# Shaping a minibinder for a DUF503 protein

The target is a DUF503 domain-containing protein from Jeotgalibaca, possibly just one domain of it. The binding site spans a helix, the neighboring strands and the tail of the chain, mixing hydrophobic patches with charged side chains.

Target sequence: MAFVTVEISMRLFDSFSLKDKRSIVKSILKKMHNRYNASLAEVGFQEMINQSQLAVAVASQSKLIAQQTVEMIIRDMENLYEVEIYDLSYD

The starting design is a 70-residue minibinder that meets this site with its third helix, where all the changes below lie.

Starting sequence: MAMSAEELLARLEQAASSDEVSYEEVAELQAALAQIEAQGSADERTQRRLRRELRYAVLRAHFLQRQRSQ

Structure prediction before any mutation:
């Protein structure tokens, strides 16, 4: 099956209100979807100002390509945003 | 023979892009990072960089294991 999922727990450094947090998360979800055609949603820590948990799913032509896409998404999140990923859960 | 932070970073970067890295190899690098953190032999920015690269190496090893199982 050419399908990979991961759950990502992260700390947000540039968030000082729930409004800030939701704006940052919305930007992450939209950018990763647009760049990688990935399905993303916030699944935990929705009411926390400085943390978020995201679910990411990638379907691709092959499992290898889907895995490579997840690797790129994770690197892009940390390169483009002031966040620290501190836990990854994957199937 | 304690590994320096610079040496560990290089090995982690290689592991994170490797087509052959295993869980066992990454566990050895994780132990080296734990030693650096315990001794305080690198500043916080360097430790944060090392932790980030370790996470990428762990993910790489996980995906390679799953490829071999498929």

Every structure and binding effect described here is inferred by computation, not observed. Each mutant is compared with the parent sequence, meaning the best design up to that point.

## The target's tail and strand edge

Q: Binder His62 rests against Tyr90 in the target's tail. How does changing His62 to Ser alter the predicted interaction?

A: The interaction is diminished, so His stays. The mutant has no reliable modelled pose. Serine is probably too small to cover the tyrosine ring.

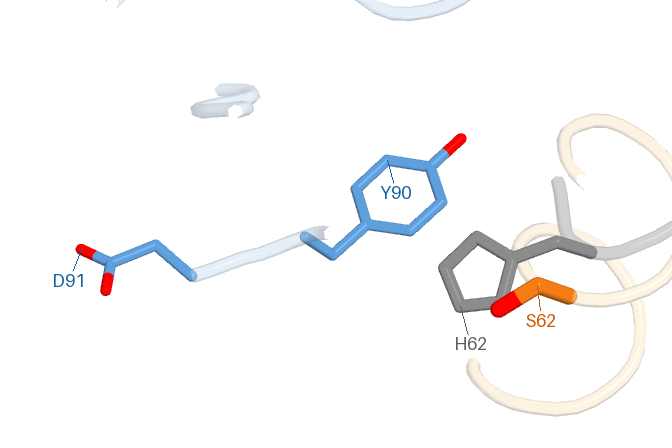
His62 to Ser near target Tyr90 and Asp91, with the old side chain gray, the new one orange and target residues blue. Each close-up shows one of several predicted models, with close polar atoms joined by dashes; the text counts only contacts that most of the models share.

Q: Binder Arg55 forms a salt bridge with target Glu78, lies against target Ile85 and hydrogen-bonds to its backbone. Does Arg55 to Gly affect binding?

A: It seems to: predicted binding weakens greatly, and Arg stays. The binder can no longer be placed with confidence. Glycine removes every side-chain contact and may also destabilize the helix.

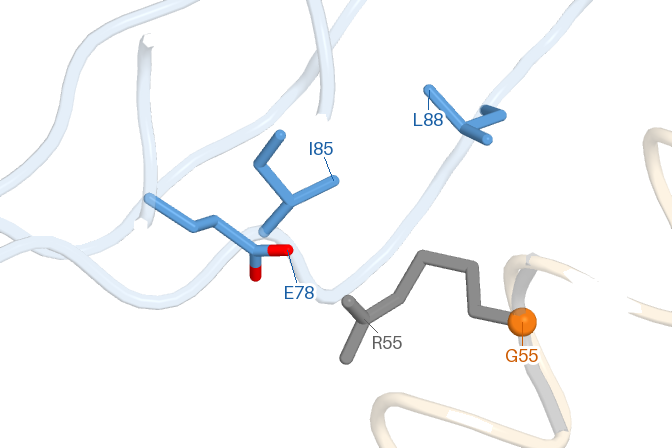
Arg55 to Gly, overlaid on the parent's pose, with target Glu78, Ile85 and Leu88.

Q: Binder Arg66 touches target Asp91 and hydrogen-bonds to its backbone, while sitting near the like charge of target Lys63. What does Arg66 to Lys do to the interaction?

A: It is predicted to tighten it, and this mutant becomes the parent sequence. Lysine keeps the Asp91 contacts, and its backbone gains a hydrogen bond to target Lys63. The like charges remain close, so the benefit may come from a slimmer side chain fitting better.

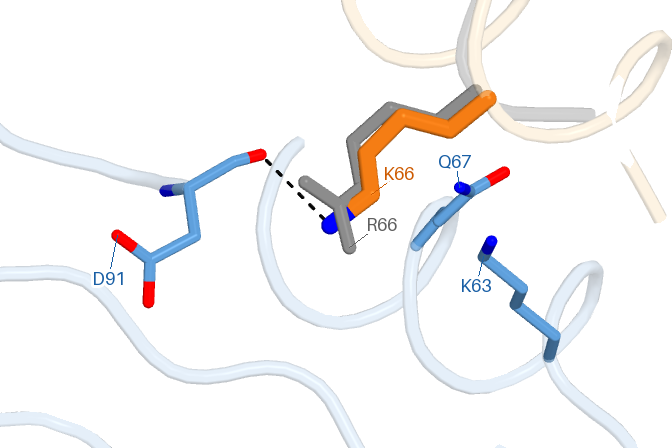
Arg66 to Lys with target Lys63, Gln67 and Asp91.

## Between the target's helix and strands

Q: Binder Tyr56 lies on target Ile74 and Arg75 and hydrogen-bonds to target Glu78. True or false: Tyr56 to Gln would favor binding?

A: False; it is predicted to disfavor binding, and Tyr is retained. Glutamine touches only Arg75. Binder Arg51, Arg52 and Glu53 find new polar contacts, but these apparently cannot replace the lost ring and its hydrogen bond.

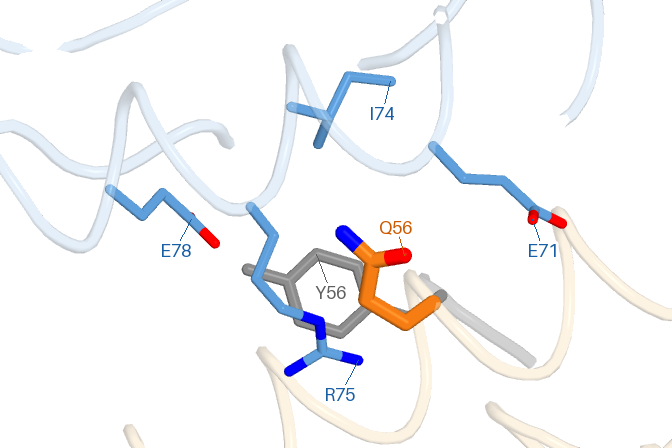
Tyr56 to Gln with target Glu71, Ile74, Arg75 and Glu78.

Q: In the current parent, binder His62 touches target Tyr90 and Asp91 and hydrogen-bonds to the Asp91 backbone. Does His62 to Tyr make the binder stickier?

A: No, less sticky in the prediction, so His remains. Tyrosine touches both residues, and binder Arg55 gains contact with target Leu88, but the hydrogen bond disappears. Together with the serine mutant, this suggests a need for a compact ring with a well-placed polar atom.

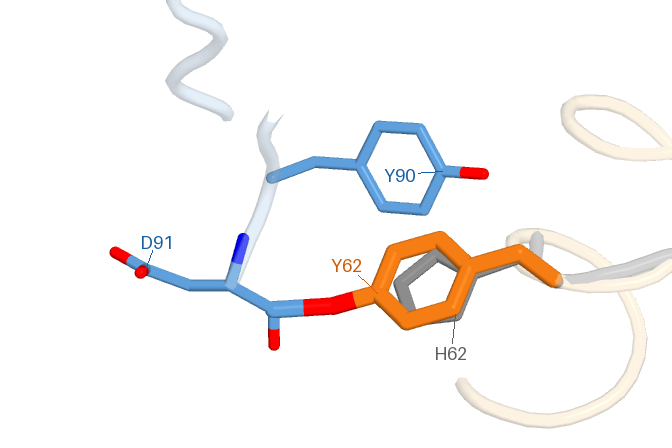
His62 to Tyr with target Tyr90 and Asp91.

Q: Binder Arg55 still bonds to target Glu78 and the Ile85 backbone, and lies along target Ile85 and Tyr86. Is the binder worse after Arg55 to Leu?

A: Yes, it is expected to bind far worse, and the change is dropped. No dependable pose emerges. Leucine suits a helix and offers hydrophobic bulk, so the likely loss, as with glycine, is arginine's reach and polar tip.

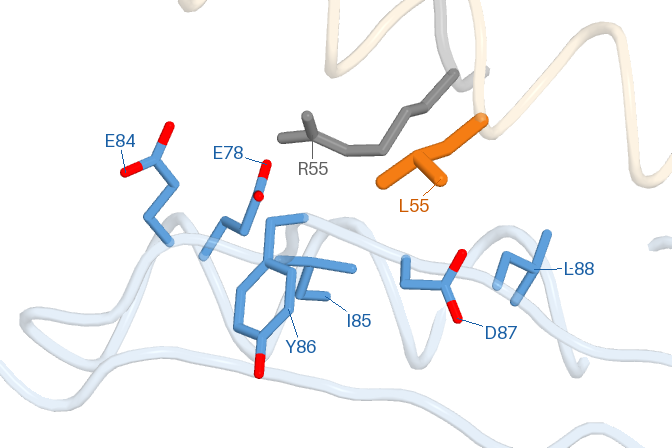
Arg55 to Leu with target Glu78 and the strand from Glu84 to Leu88.

Q: Binder Arg52 leans on target Glu78 and forms a salt bridge with it. How does Arg52 to Ala alter the interaction?

A: The predicted interaction is essentially unaltered, and the parent stands. Alanine only grazes Glu78, while salt bridges appear from binder Arg51 to target Glu84 and from binder Glu53 to target Arg75. These may offset the loss, or the original pair may contribute little.

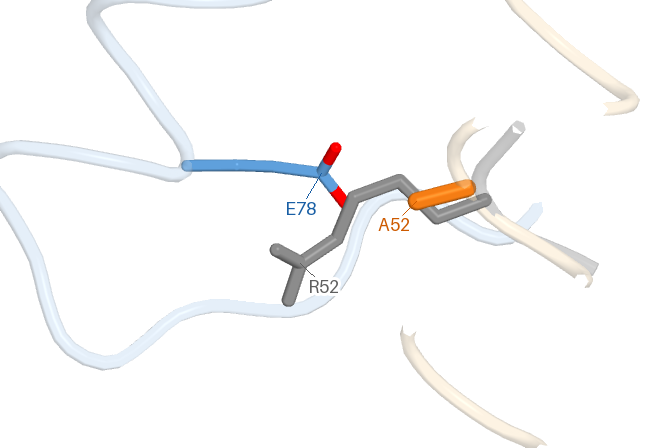
Arg52 to Ala with target Glu78.

Q: Binder Arg60 makes a salt bridge with Glu71 on the target's helix. Does Arg60 to Tyr affect binding?

A: It appears to: computed binding falls sharply, so Arg is kept. The mutant's placement is uncertain. A neutral, bulky ring cannot supply the positive charge that probably anchors this spot.

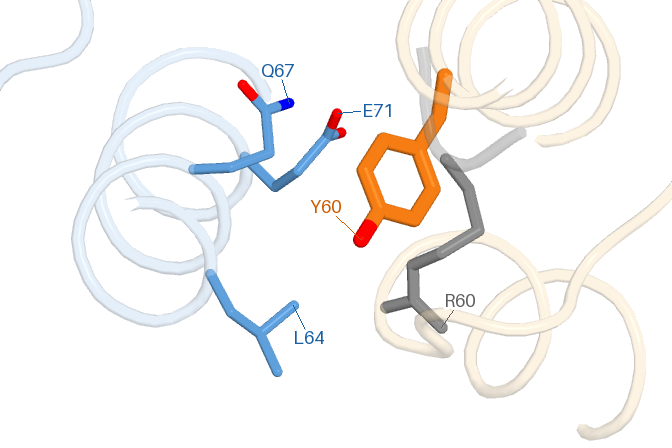
Arg60 to Tyr with target Leu64, Gln67 and Glu71.

Q: Binder Tyr56 still covers target Ile74 and Arg75 and hydrogen-bonds to target Glu78. What does Tyr56 to His do to the interaction?

A: It tightens the modelled interaction greatly, giving a new parent sequence. Histidine keeps those contacts and also nestles against Glu78. Binder Glu53 gains a salt bridge with target Arg75, while binder Arg55 loses its bridge to Glu78. A smaller ring that still hydrogen-bonds may seat better, though the contacts only partly explain so large a gain.

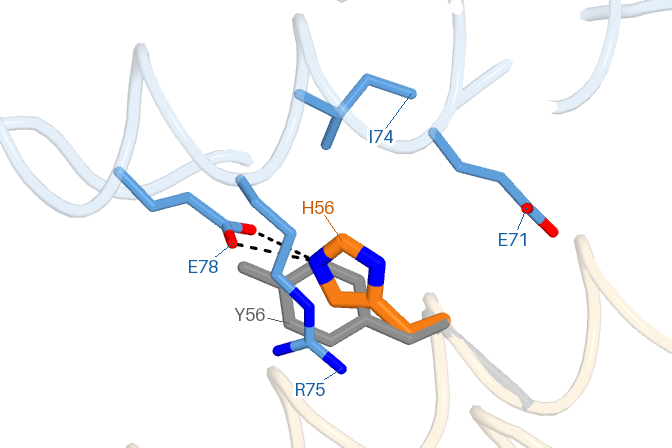
Tyr56 to His with target Glu71, Ile74, Arg75 and Glu78.

## The center of the interface and its charged flank

Q: Binder Leu59 sits against target Tyr90. True or false: Leu59 to Met would favor binding?

A: False; it is predicted to disfavor binding strongly, and Leu stays. Methionine reaches target Glu71, Ile74 and Leu88 as well as Tyr90. However, binder His62 loses its hydrogen bond to the Asp91 backbone, and binder Phe63 shifts from target Val4 and Val70 toward Leu64. The longer side chain seems to gain contacts at its neighbors' expense.

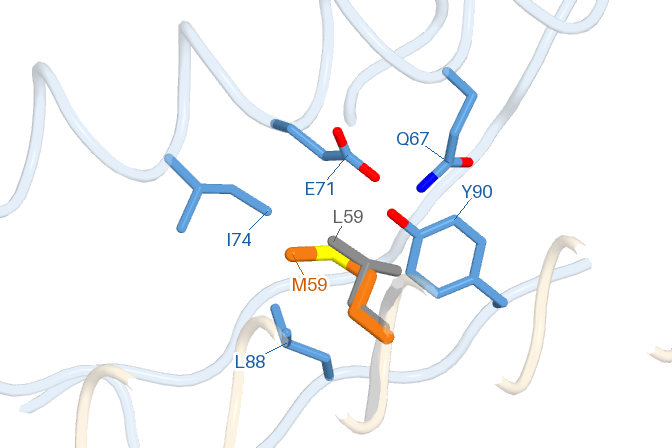
Leu59 to Met with target Gln67, Glu71, Ile74, Leu88 and Tyr90.

Q: Binder Glu53 now pairs with target Arg75 in a salt bridge. Does Glu53 to Asp make the binder stickier?

A: No, the prediction is much less sticky, so Glu remains. Aspartate makes no lasting contact with the target. It has the same charge but is one carbon shorter, probably too short to hold Arg75.

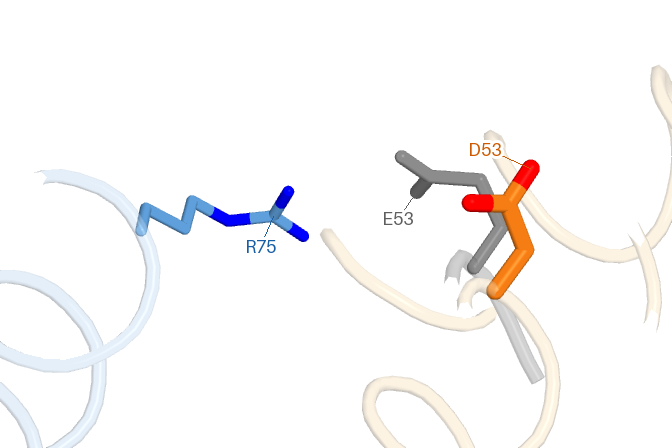
Glu53 to Asp with target Arg75.

Q: Binder Phe63 fits among target Val4, Gln67, Val70 and Glu71. Is the binder worse after Phe63 to Leu?

A: Yes, its computed binding is far worse, and Phe is retained. The model gives no trustworthy pose. Leucine is hydrophobic too, but likely lacks the broad, flat surface needed to span this patch.

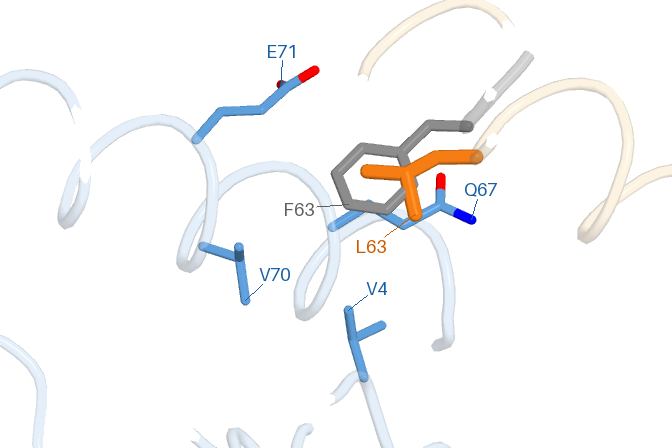
Phe63 to Leu with target Val4, Gln67, Val70 and Glu71.

Q: The salt bridge to target Arg75 is binder Glu53's only contact. How does Glu53 to Ala alter the interaction?

A: The predicted interaction is diminished, and the parent stands. Alanine has no stable hold on the target, again suggesting that the bridge matters. The contacts do not explain why aspartate costs more, though alanine's greater helix preference may play a part.

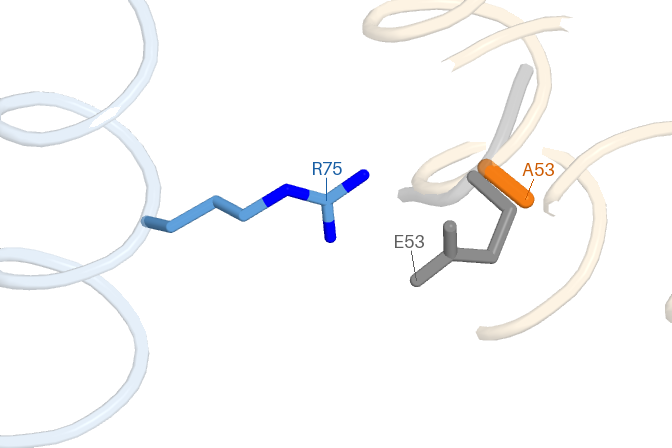
Glu53 to Ala with target Arg75.

Q: Binder Phe63 remains against target Val4, Gln67, Val70 and Glu71. Does Phe63 to Trp affect binding?

A: It seems to: modelled binding weakens, so Phe stays. Tryptophan touches the same residues, leaving no obvious explanation in the contacts. Its larger ring system may fit less comfortably.

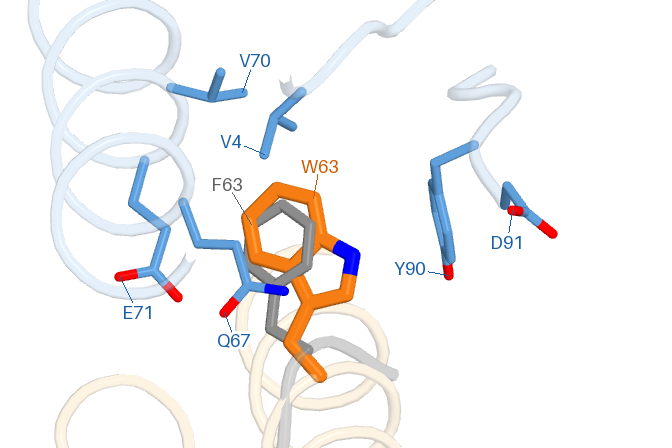
Phe63 to Trp with target Val4, Gln67, Val70, Glu71, Tyr90 and Asp91.

## Along the target's helix

Q: Binder Gln67 touches target Leu64 and the target's own Gln67, hydrogen-bonding to the latter. What does binder Gln67 to Leu do to the interaction?

A: It is expected to tighten it, and the mutant becomes the parent sequence. Leucine gives up the hydrogen bond but lies against target Lys63, Leu64 and Gln67. Covering Leu64 and the carbon stretches of its neighbors is probably worth more than an exposed polar bond.

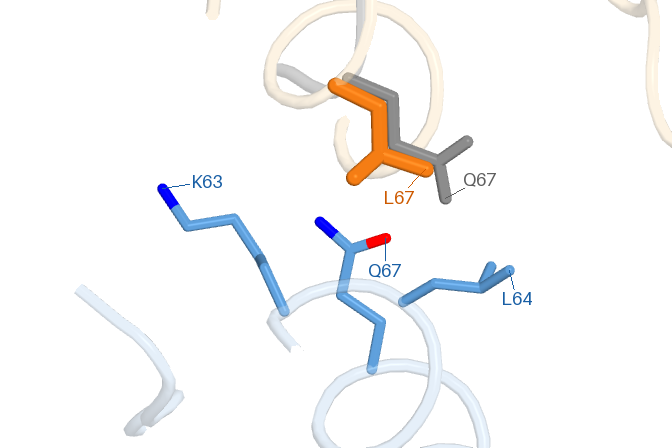
Binder Gln67 to Leu with target Lys63, Leu64 and Gln67.

Q: Binder Arg60 still forms its salt bridge with target Glu71. True or false: Arg60 to Glu would favor binding?

A: False; it is predicted to disfavor binding heavily, and Arg remains. No convincing pose is found. Like tyrosine, glutamate removes the positive charge, and it probably repels Glu71 as well.

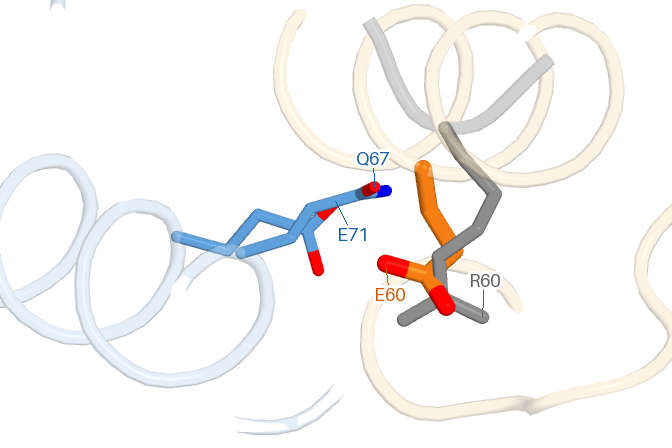
Arg60 to Glu with target Gln67 and Glu71.

Q: Binder His56 rests on target Ile74, Arg75 and Glu78, with a hydrogen bond to Glu78. Does His56 to Phe make the binder stickier?

A: No, far less sticky by computation, so His is kept. Phenylalanine touches target Glu71, Ile74 and Arg75 but lets go of Glu78. Farther along, binder His62 loses its bond to the Asp91 backbone, and binder Phe63 leaves target Val4. A ring that cannot hydrogen-bond to Glu78 seems to let the helix slip.

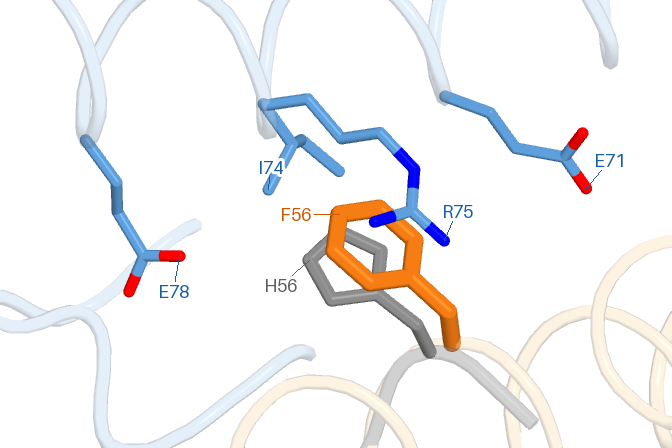
His56 to Phe with target Glu71, Ile74, Arg75 and Glu78.

Q: Binder Phe63 contacts target Val4, Gln67, Val70 and Glu71, and its backbone now hydrogen-bonds to that Gln67. Is the binder worse after Phe63 to Tyr?

A: Yes, it is predicted to bind far worse, and the change is discarded. Its position on the target becomes uncertain. The added hydroxyl may be crowded against the valines with no polar partner.

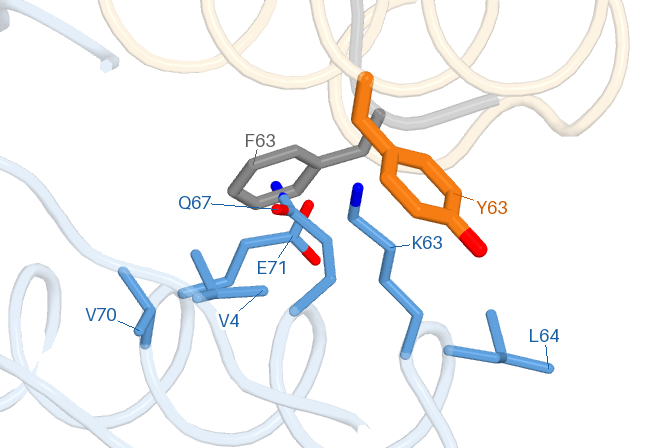
Phe63 to Tyr with target Val4, Lys63, Leu64, Gln67, Val70 and Glu71.

## What this target wants

The best design carries Tyr56 to His, Arg66 to Lys and Gln67 to Leu. It is predicted to bind far better than the starting design, with a confidently modelled interface.

Final sequence: MAMSAEELLARLEQAASSDEVSYEEVAELQAALAQIEAQGSADERTQRRLRRELRHAVLRAHFLQKLRSQ

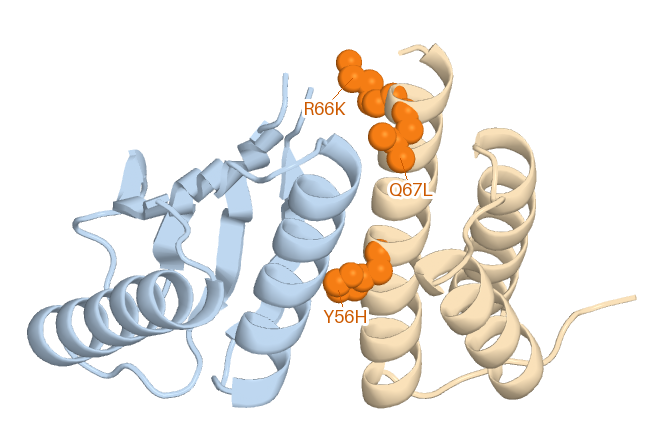
The final complex, with the target pale blue, the binder pale orange and side chains that differ from the start as orange spheres.

The predictions favor a closely fitted hydrophobic center: binder Phe63 over target Val4 and Val70, Leu59 against target Tyr90, and Leu67 on target Leu64. They also favor compact, hydrogen-bonding rings, with binder His56 at target Glu78 and His62 at the target's tail, where binder Lys66 is preferred to arginine.

Around these, the models favor long charged side chains: binder Arg60 for target Glu71, Glu53 for target Arg75, and Arg55 reaching the backbone of target Ile85. Binder position 52 tolerates alanine.

The predictions argue against shortening or neutralizing the side chains at binder positions 53, 55 and 60, reversing the charge at 60, or losing the hydrogen bonds at 56 and 62. They also disfavor resizing Phe63, adding a hydroxyl to it, or lengthening Leu59, since touching more of the target can cost the neighboring residues their fit.